The target is a bacterial polymerase nucleotidyl transferase domain-containing protein: MVELKEIESLSKRIVKEFNPERIILFGSYAYGEPGPDSDVDLLVILRFEGRNFWKSLEILNRVNPSFPLELLARRPEDTSRRYSEGDPLIREALDRGKVLYERNG

The starting nanobody, numbered sequentially along its chain: QVQLVESGGGLVQAGGSLRLSCAASGFTSSIDVMNWFRRAPGKEREFVAAIELSIDDTFYTDSVQGRFTISRDHAKNTVSLQMNSLRPEDTAVYYCAAASKIRKRWHWYWGQGTRVTVSA

Modelled complex:
Amino acid sequence: MVELKEIESLSKRIVKEFNPERIILFGSYAYGEPGPDSDVDLLVILRFEGRNFWKSLEILNRVNPSFPLELLARRPEDTSRRYSEGDPLIREALDRGKVLYERNG
Amino acid sequence: QVQLVESGGGLVQAGGSLRLSCAASGFTSSIDVMNWFRRAPGKEREFVAAIELSIDDTFYTDSVQGRFTISRDHAKNTVSLQMNSLRPEDTAVYYCAAASKIRKRWHWYWGQGTRVTVSA
Repeated sequence: MVELKEIESLSKRIVKEFNPERIILFGSYAYGEPGPDSDVDLLVILRFEGRNFWKSLEILNRVNPSFPLELLARRPEDTSRRYSEGDPLIREALDRGKVLYERNG
Repeated sequence: QVQLVESGGGLVQAGGSLRLSCAASGFTSSIDVMNWFRRAPGKEREFVAAIELSIDDTFYTDSVQGRFTISRDHAKNTVSLQMNSLRPEDTAVYYCAAASKIRKRWHWYWGQGTRVTVSA
């Protein structure tokens, strides 16, 4: 099991390295029953160019987590659009997730 | 045993070219992404280029865009980095890295590196 303190520590490092607008914890660690093999699920909302896949991988490589992590990098406008289109993952993350970080402004 | 072996490093004059290769062996799961990273003396390791093997999509850091080309040889299970128009600031140890997503976890495997020196 991953402790919330470890997740918060990782979130702070992402903030320092990437200056995101928001980091949201979703999935079993936010509103489910995480098991020993459950991934921590993070939605990292930040501005970037190119494919979400490459940015997600860049962040994962830079922070190199010590626990299983599913990290989704998304642009703010893309997140808003996907939410309005009914994307089940984005809706669940934004509606039920725990906000670990939000930039003032 | 998972193993990544880089080759092709060396000394080259500015404006020159080098081709790095990375041979991957010992993987029991598919590799999702092959990458090149580099570390200059006194600096942190930085991303250079990557290829997503399922669709051959590529991605480059800005400073190498247009000069470096990552590619793979499907028959030989190797990945290459063609480095053209080399500059002294490209001097670094270059590392091949493989990333596999297994049961929603990313696993990273690293080579030992190959030295590239670009002289003025």

All structures here are computed rather than measured, so read every effect on binding as a prediction.

Once D57T is introduced, the nanobody is predicted to bind more weakly than the starting design, which remains the reference (the best design so far). D57, in CDR2, forms a salt bridge with target R51 and both hydrogen-bonds to and rests against target W54. The mutant cannot be placed reliably on the target. Threonine is uncharged, so losing that ion pair is a plausible cause.

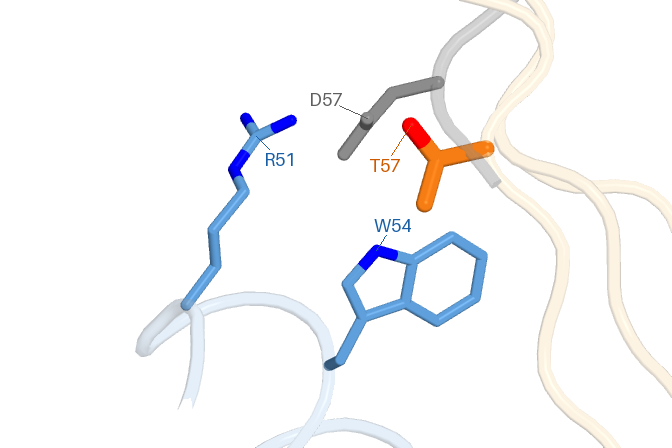
D57T beside target R51 and W54, with the old side chain gray, the new one orange and target residues blue. In every panel, a dashed line is a polar contact in that particular model; a bond that most other predictions lack is treated as absent in the text.

Next is D57K+W106K, and the result is a looser predicted binder than the reference. No dependable pose emerges. One lysine puts a positive charge where D57 pairs with target R51, and the other replaces a CDR3 tryptophan lying against target F53, L57 and L60. Charge repulsion and lost hydrophobic packing could each be responsible.

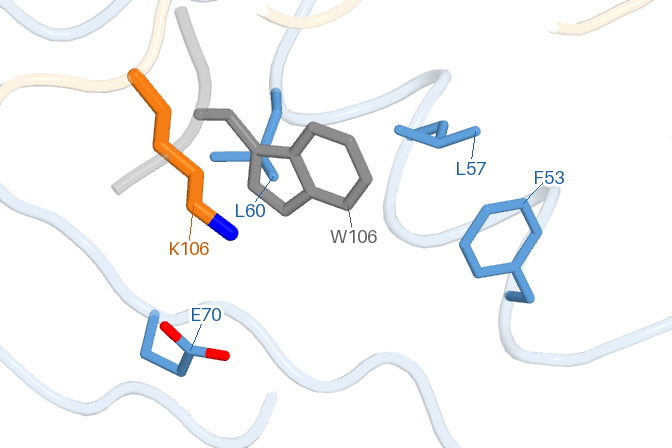
W106K with target F53, L57, L60 and E70.

Relative to the reference, R105Y+W108F strengthens the predicted association, and both CDR3 mutations carry forward. R105 touches target P68, whereas Y105 reaches F67 as well, and an aromatic ring is a natural partner for proline and phenylalanine. F108 keeps the tryptophan's contacts with target L57 and N61. The added packing may explain the gain, but neither mutation is tested alone here.

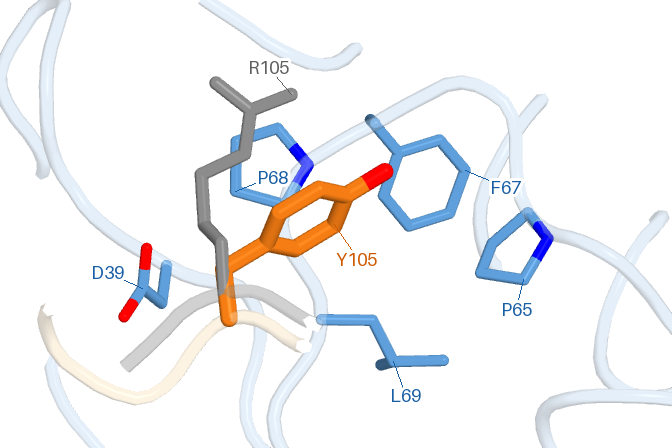
R105Y with target D39, P65, F67, P68 and L69.

With S54D in place, the nanobody becomes a far weaker binder in the prediction. S54, in CDR2, has no stable contact with the target, yet the mutant has no trustworthy pose. The contacts don't explain this, though another acid near the binder's own E52 and D57 might disturb the loop.

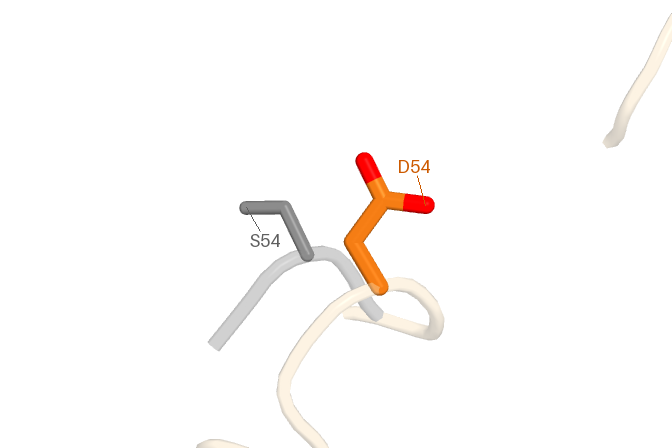
S54D, with no target residue close enough to draw.

The mutant under test is D57Y+F59L+R103H, and its modelled binding is much looser than the reference's. Its position on the target is unresolved. D57Y removes the charge that pairs with target R51, and F59L, also in CDR2, takes an aromatic ring away from target W54. R103 in CDR3 has no lasting contact to lose. I suspect the CDR2 pair, but the effects can't be separated.

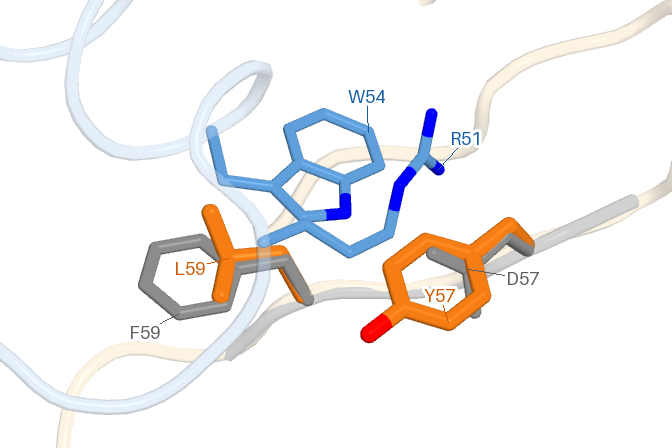
D57Y and F59L laid onto the reference pose, beside target R51 and W54.

Compared with the reference, F108Y tightens the computed association, so this mutant becomes the reference. F108 packs against target L57 and N61, while Y108 instead hydrogen-bonds to N61. The only chemical addition is a hydroxyl, which suits an asparagine amide, so that bond is the likely source of the gain in this pose.

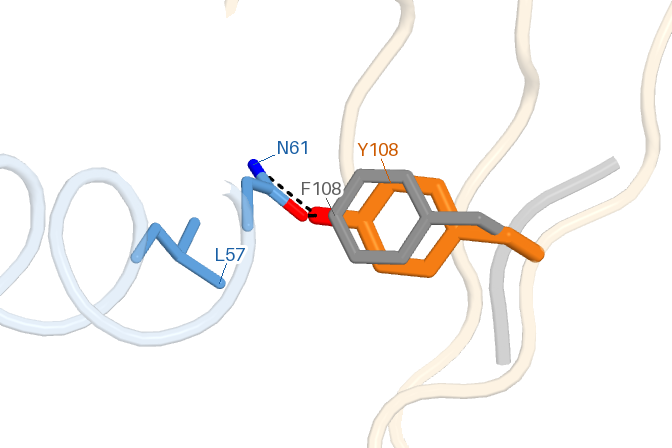
F108Y with target L57 and N61.

Once E52R+S100V is introduced, predicted binding becomes weaker. In CDR2, R52 still lies against target F53 and W54, but the salt bridge from E52 to target R51 is gone. Binder D57 picks up some packing against R51, and position 100 in CDR3 has no steady contact as either residue. Reversing a charge beside an arginine is a reasonable explanation, although S100V may contribute.

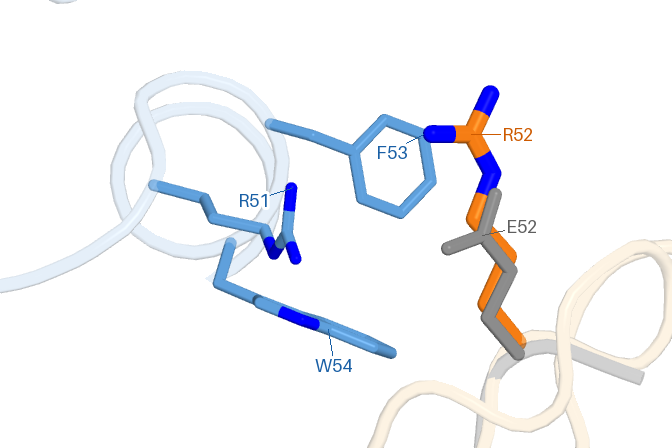
E52R with target R51, F53 and W54.

Here the mutation is Y105P, and it gives a far looser predicted binder than the reference. Y105 rests on target D39 and P68 in the reference, whereas proline only grazes target L69. Binder V33 also loses its contact with target W54, and binder K104 its salt bridge to target D41. Proline removes the aromatic surface and restricts the backbone, so it probably reshapes CDR3 too.

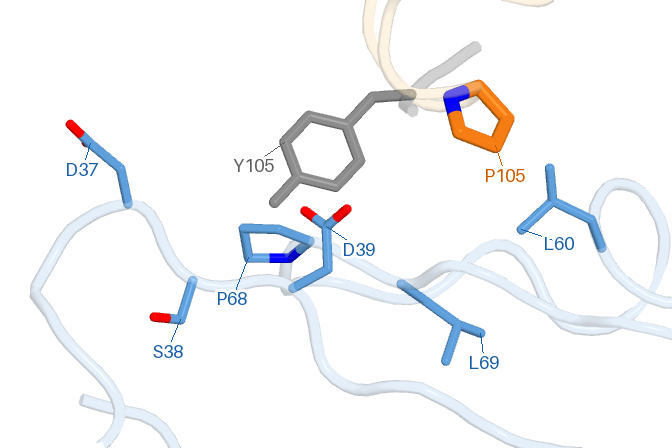
Y105P with target D37, S38, D39, L60, P68 and L69.

Against the reference, D32V+K101R+Y108F strengthens the modelled association, and all three mutations are kept. In CDR3, K101 has no stable contact in the outgoing reference, but R101 forms salt bridges with target D39 and E70 and hydrogen-bonds to the backbone of target L69. Arginine's broad guanidinium group is well suited to serving several acceptors at once. F108 gives up the hydrogen bond to target N61 and packs against L60, N61 and N64. Position 32, in CDR1, shows no steady contact before or after.

The pose also shifts. Binder K104 trades its contacts with target D41 and E70 for a backbone-to-backbone hydrogen bond with L69, binder Y105 gains target S66 and F67, and binder W106 leaves target F53. R101 is the tempting explanation, but it isn't isolated, and nothing here shows that reverting Y108 helps by itself.

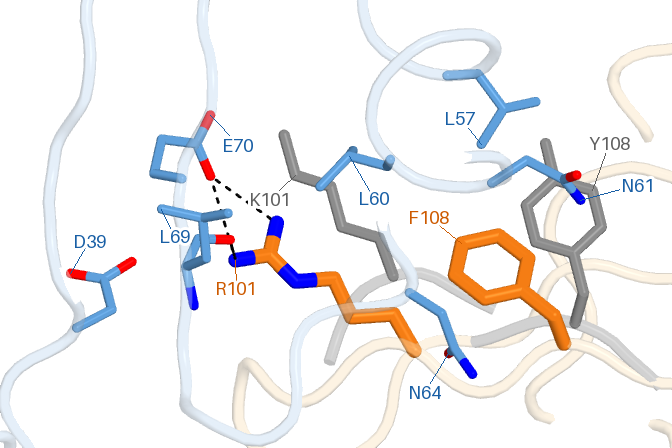
Y108F and K101R, with the old binder laid onto the new pose, near target D39, L60, N61, N64, L69 and E70.

With E52H+F108L introduced, the nanobody is expected to bind far more weakly. It has no convincing pose. Histidine cannot supply the negative charge that E52 offers target R51, and leucine presents less surface than phenylalanine to target L60, N61 and N64. Either loss could matter.

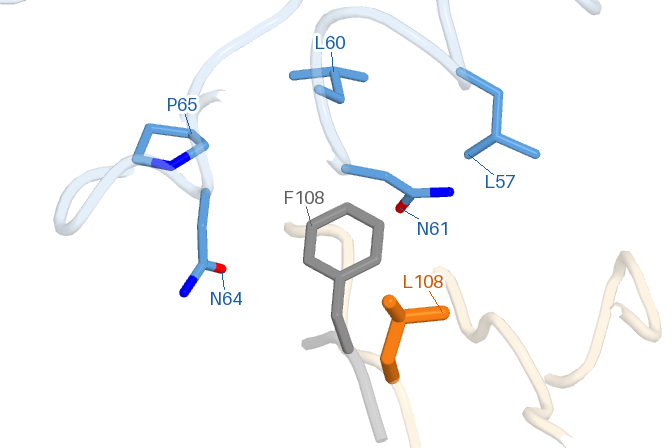
F108L with target L57, L60, N61, N64 and P65.

Now S100V is evaluated alone, and the mutant is a much looser predicted binder than the reference. Neither side chain holds a contact with the target, but the neighbors change. Binder R101 loses its salt bridge to target D39, and both R101 and K104 lose their hydrogen bonds to the target L69 backbone. New packing of binder F37, W106 and F108 against target N61, F53 and L57, respectively, evidently doesn't compensate. My reading is that branched valine distorts the CDR3 shape those polar contacts need.

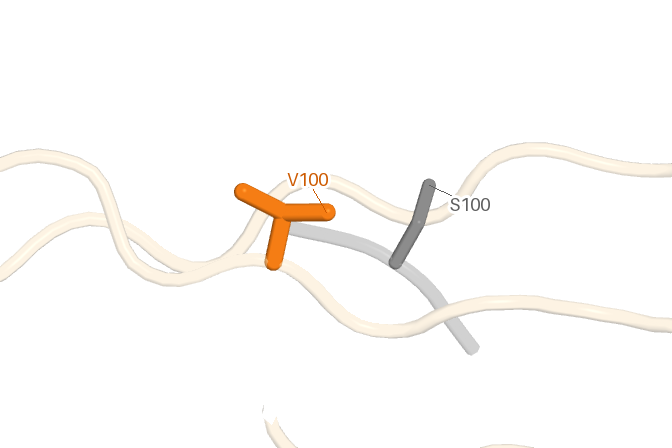
S100V, with no target residue near enough to show.

Relative to the reference, F59Y leaves the predicted association about the same, so F59 stays. Both rings lie against target W54, and the hydroxyl finds no partner on the target. That fits a position whose contribution is aromatic packing.

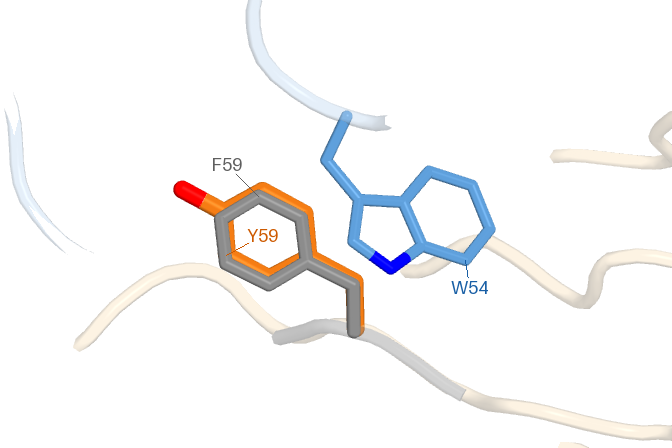
F59Y beside target W54.

Once F59L+F108D is made, computed binding becomes far weaker. The mutant cannot be positioned with confidence. It lacks the ring facing target W54 and puts a carboxylate where F108 meets target L60, N61 and N64. Burying a charge next to leucine is usually costly, though F59L may share the blame.

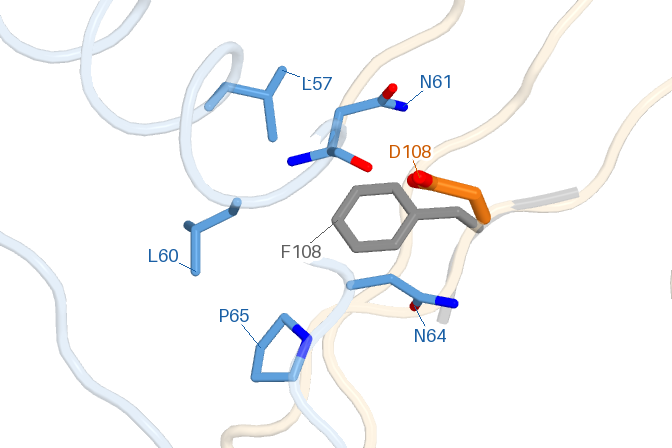
F108D laid onto the reference pose, with target L57, L60, N61, N64 and P65.

The mutation evaluated next is F108W, and predicted binding is much looser than the reference's. Tryptophan touches target L57 and N61 in place of L60, N61 and N64, and binder R101 loses its hydrogen bond to the target L69 backbone. Although this restores the starting residue, the larger ring seems to fit the shifted pose poorly.

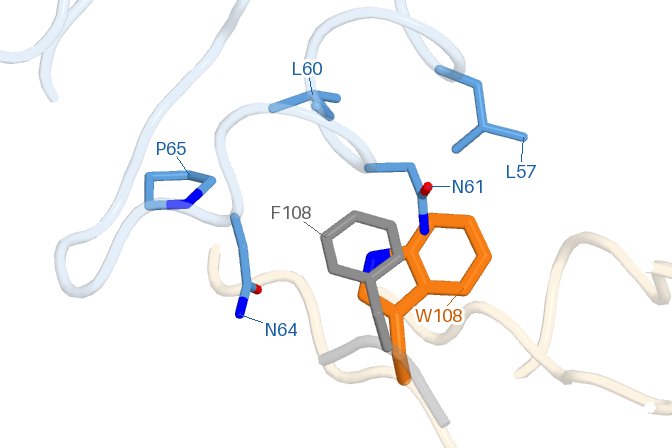
F108W with target L57, L60, N61, N64 and P65.

Compared with the reference, T28I strengthens the predicted association and is carried forward. This CDR1 position makes no persistent target contact as threonine or as isoleucine, so the contacts offer no explanation. An indirect effect on loop shape is only a guess.

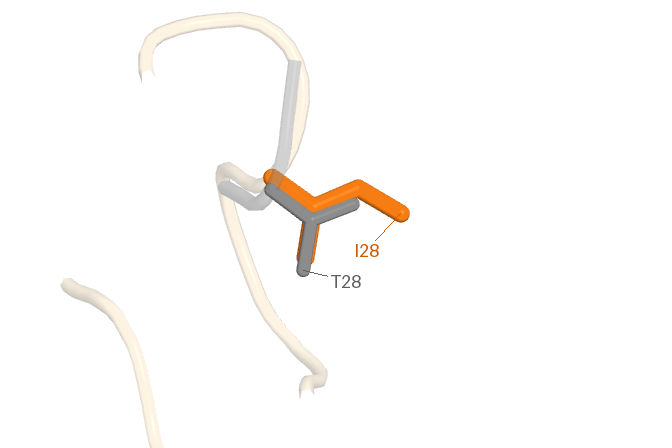
T28I, with no target residue within drawing range.

After D56G+I102L+K104R, the nanobody is modelled as a far weaker binder. Positions 56 in CDR2 and 102 in CDR3 have no stable target contact either way. R104 keeps the hydrogen bond to the target D37 backbone and the packing against D39, and adds packing against D37 and a salt bridge to D39. However, positions 104 and 101 both lose their hydrogen bonds to the target L69 backbone, and binder E52 loses its salt bridge to target R51. Those losses probably outweigh the new ion pair, whichever mutation causes them.

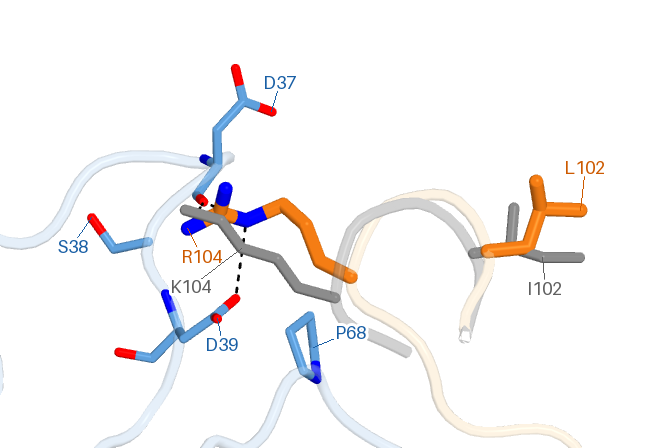
K104R and I102L with target D37, S38, D39 and P68.

The best design overall carries T28I+D32V+K101R+R105Y+W108F, has a confidently modelled interface and is predicted to bind far better than the start: QVQLVESGGGLVQAGGSLRLSCAASGFISSIVVMNWFRRAPGKEREFVAAIELSIDDTFYTDSVQGRFTISRDHAKNTVSLQMNSLRPEDTAVYYCAAASRIRKYWHFYWGQGTRVTVSA

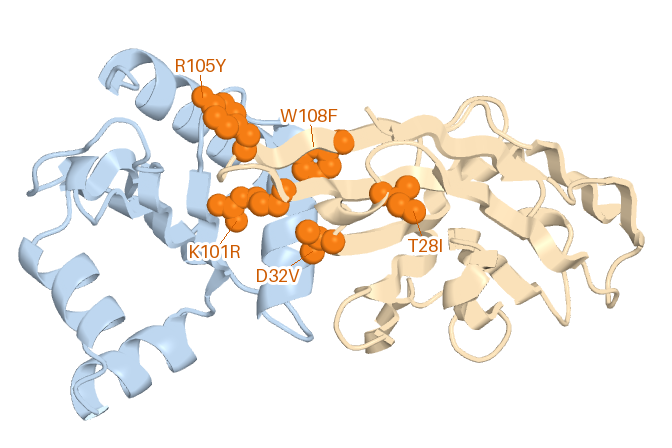
The whole final complex, with the target pale blue, the binder pale orange and side chains that differ from the start as orange spheres.

For this target, the predictions favor hydrophobic cover over the helical surface, with acids at its edge. In the final model, binder V32, V33, A50 and F59 between them cover target F53, W54 and L57, while binder W106 lies on L57 and L60. Position 59 takes phenylalanine or tyrosine about equally. Keep binder E52 and D57 acidic to pair with target R51: every mutant that changes either fares worse, although only D57T does so alone.

In CDR3, the models favor arginine at 101 for target D39 and E70, lysine at 104, and tyrosine at 105 against target S66, F67 and P68. Protect the hydrogen bonds to the target L69 backbone, since losing them repeatedly accompanies large drops in predicted binding. Position 108 suits a single aromatic ring. Tyrosine beats phenylalanine in the earlier pose, and phenylalanine far outperforms tryptophan in the later one, where tyrosine is untested.

Positions without direct contacts matter too, with the predictions favoring isoleucine at binder position 28 and serine at 54 and 100. They argue against aspartate at 54, valine at 100 and proline at 105 and, less certainly because the mutations come in combinations, against leucine at 59 or 108 and charged side chains at 106 or 108.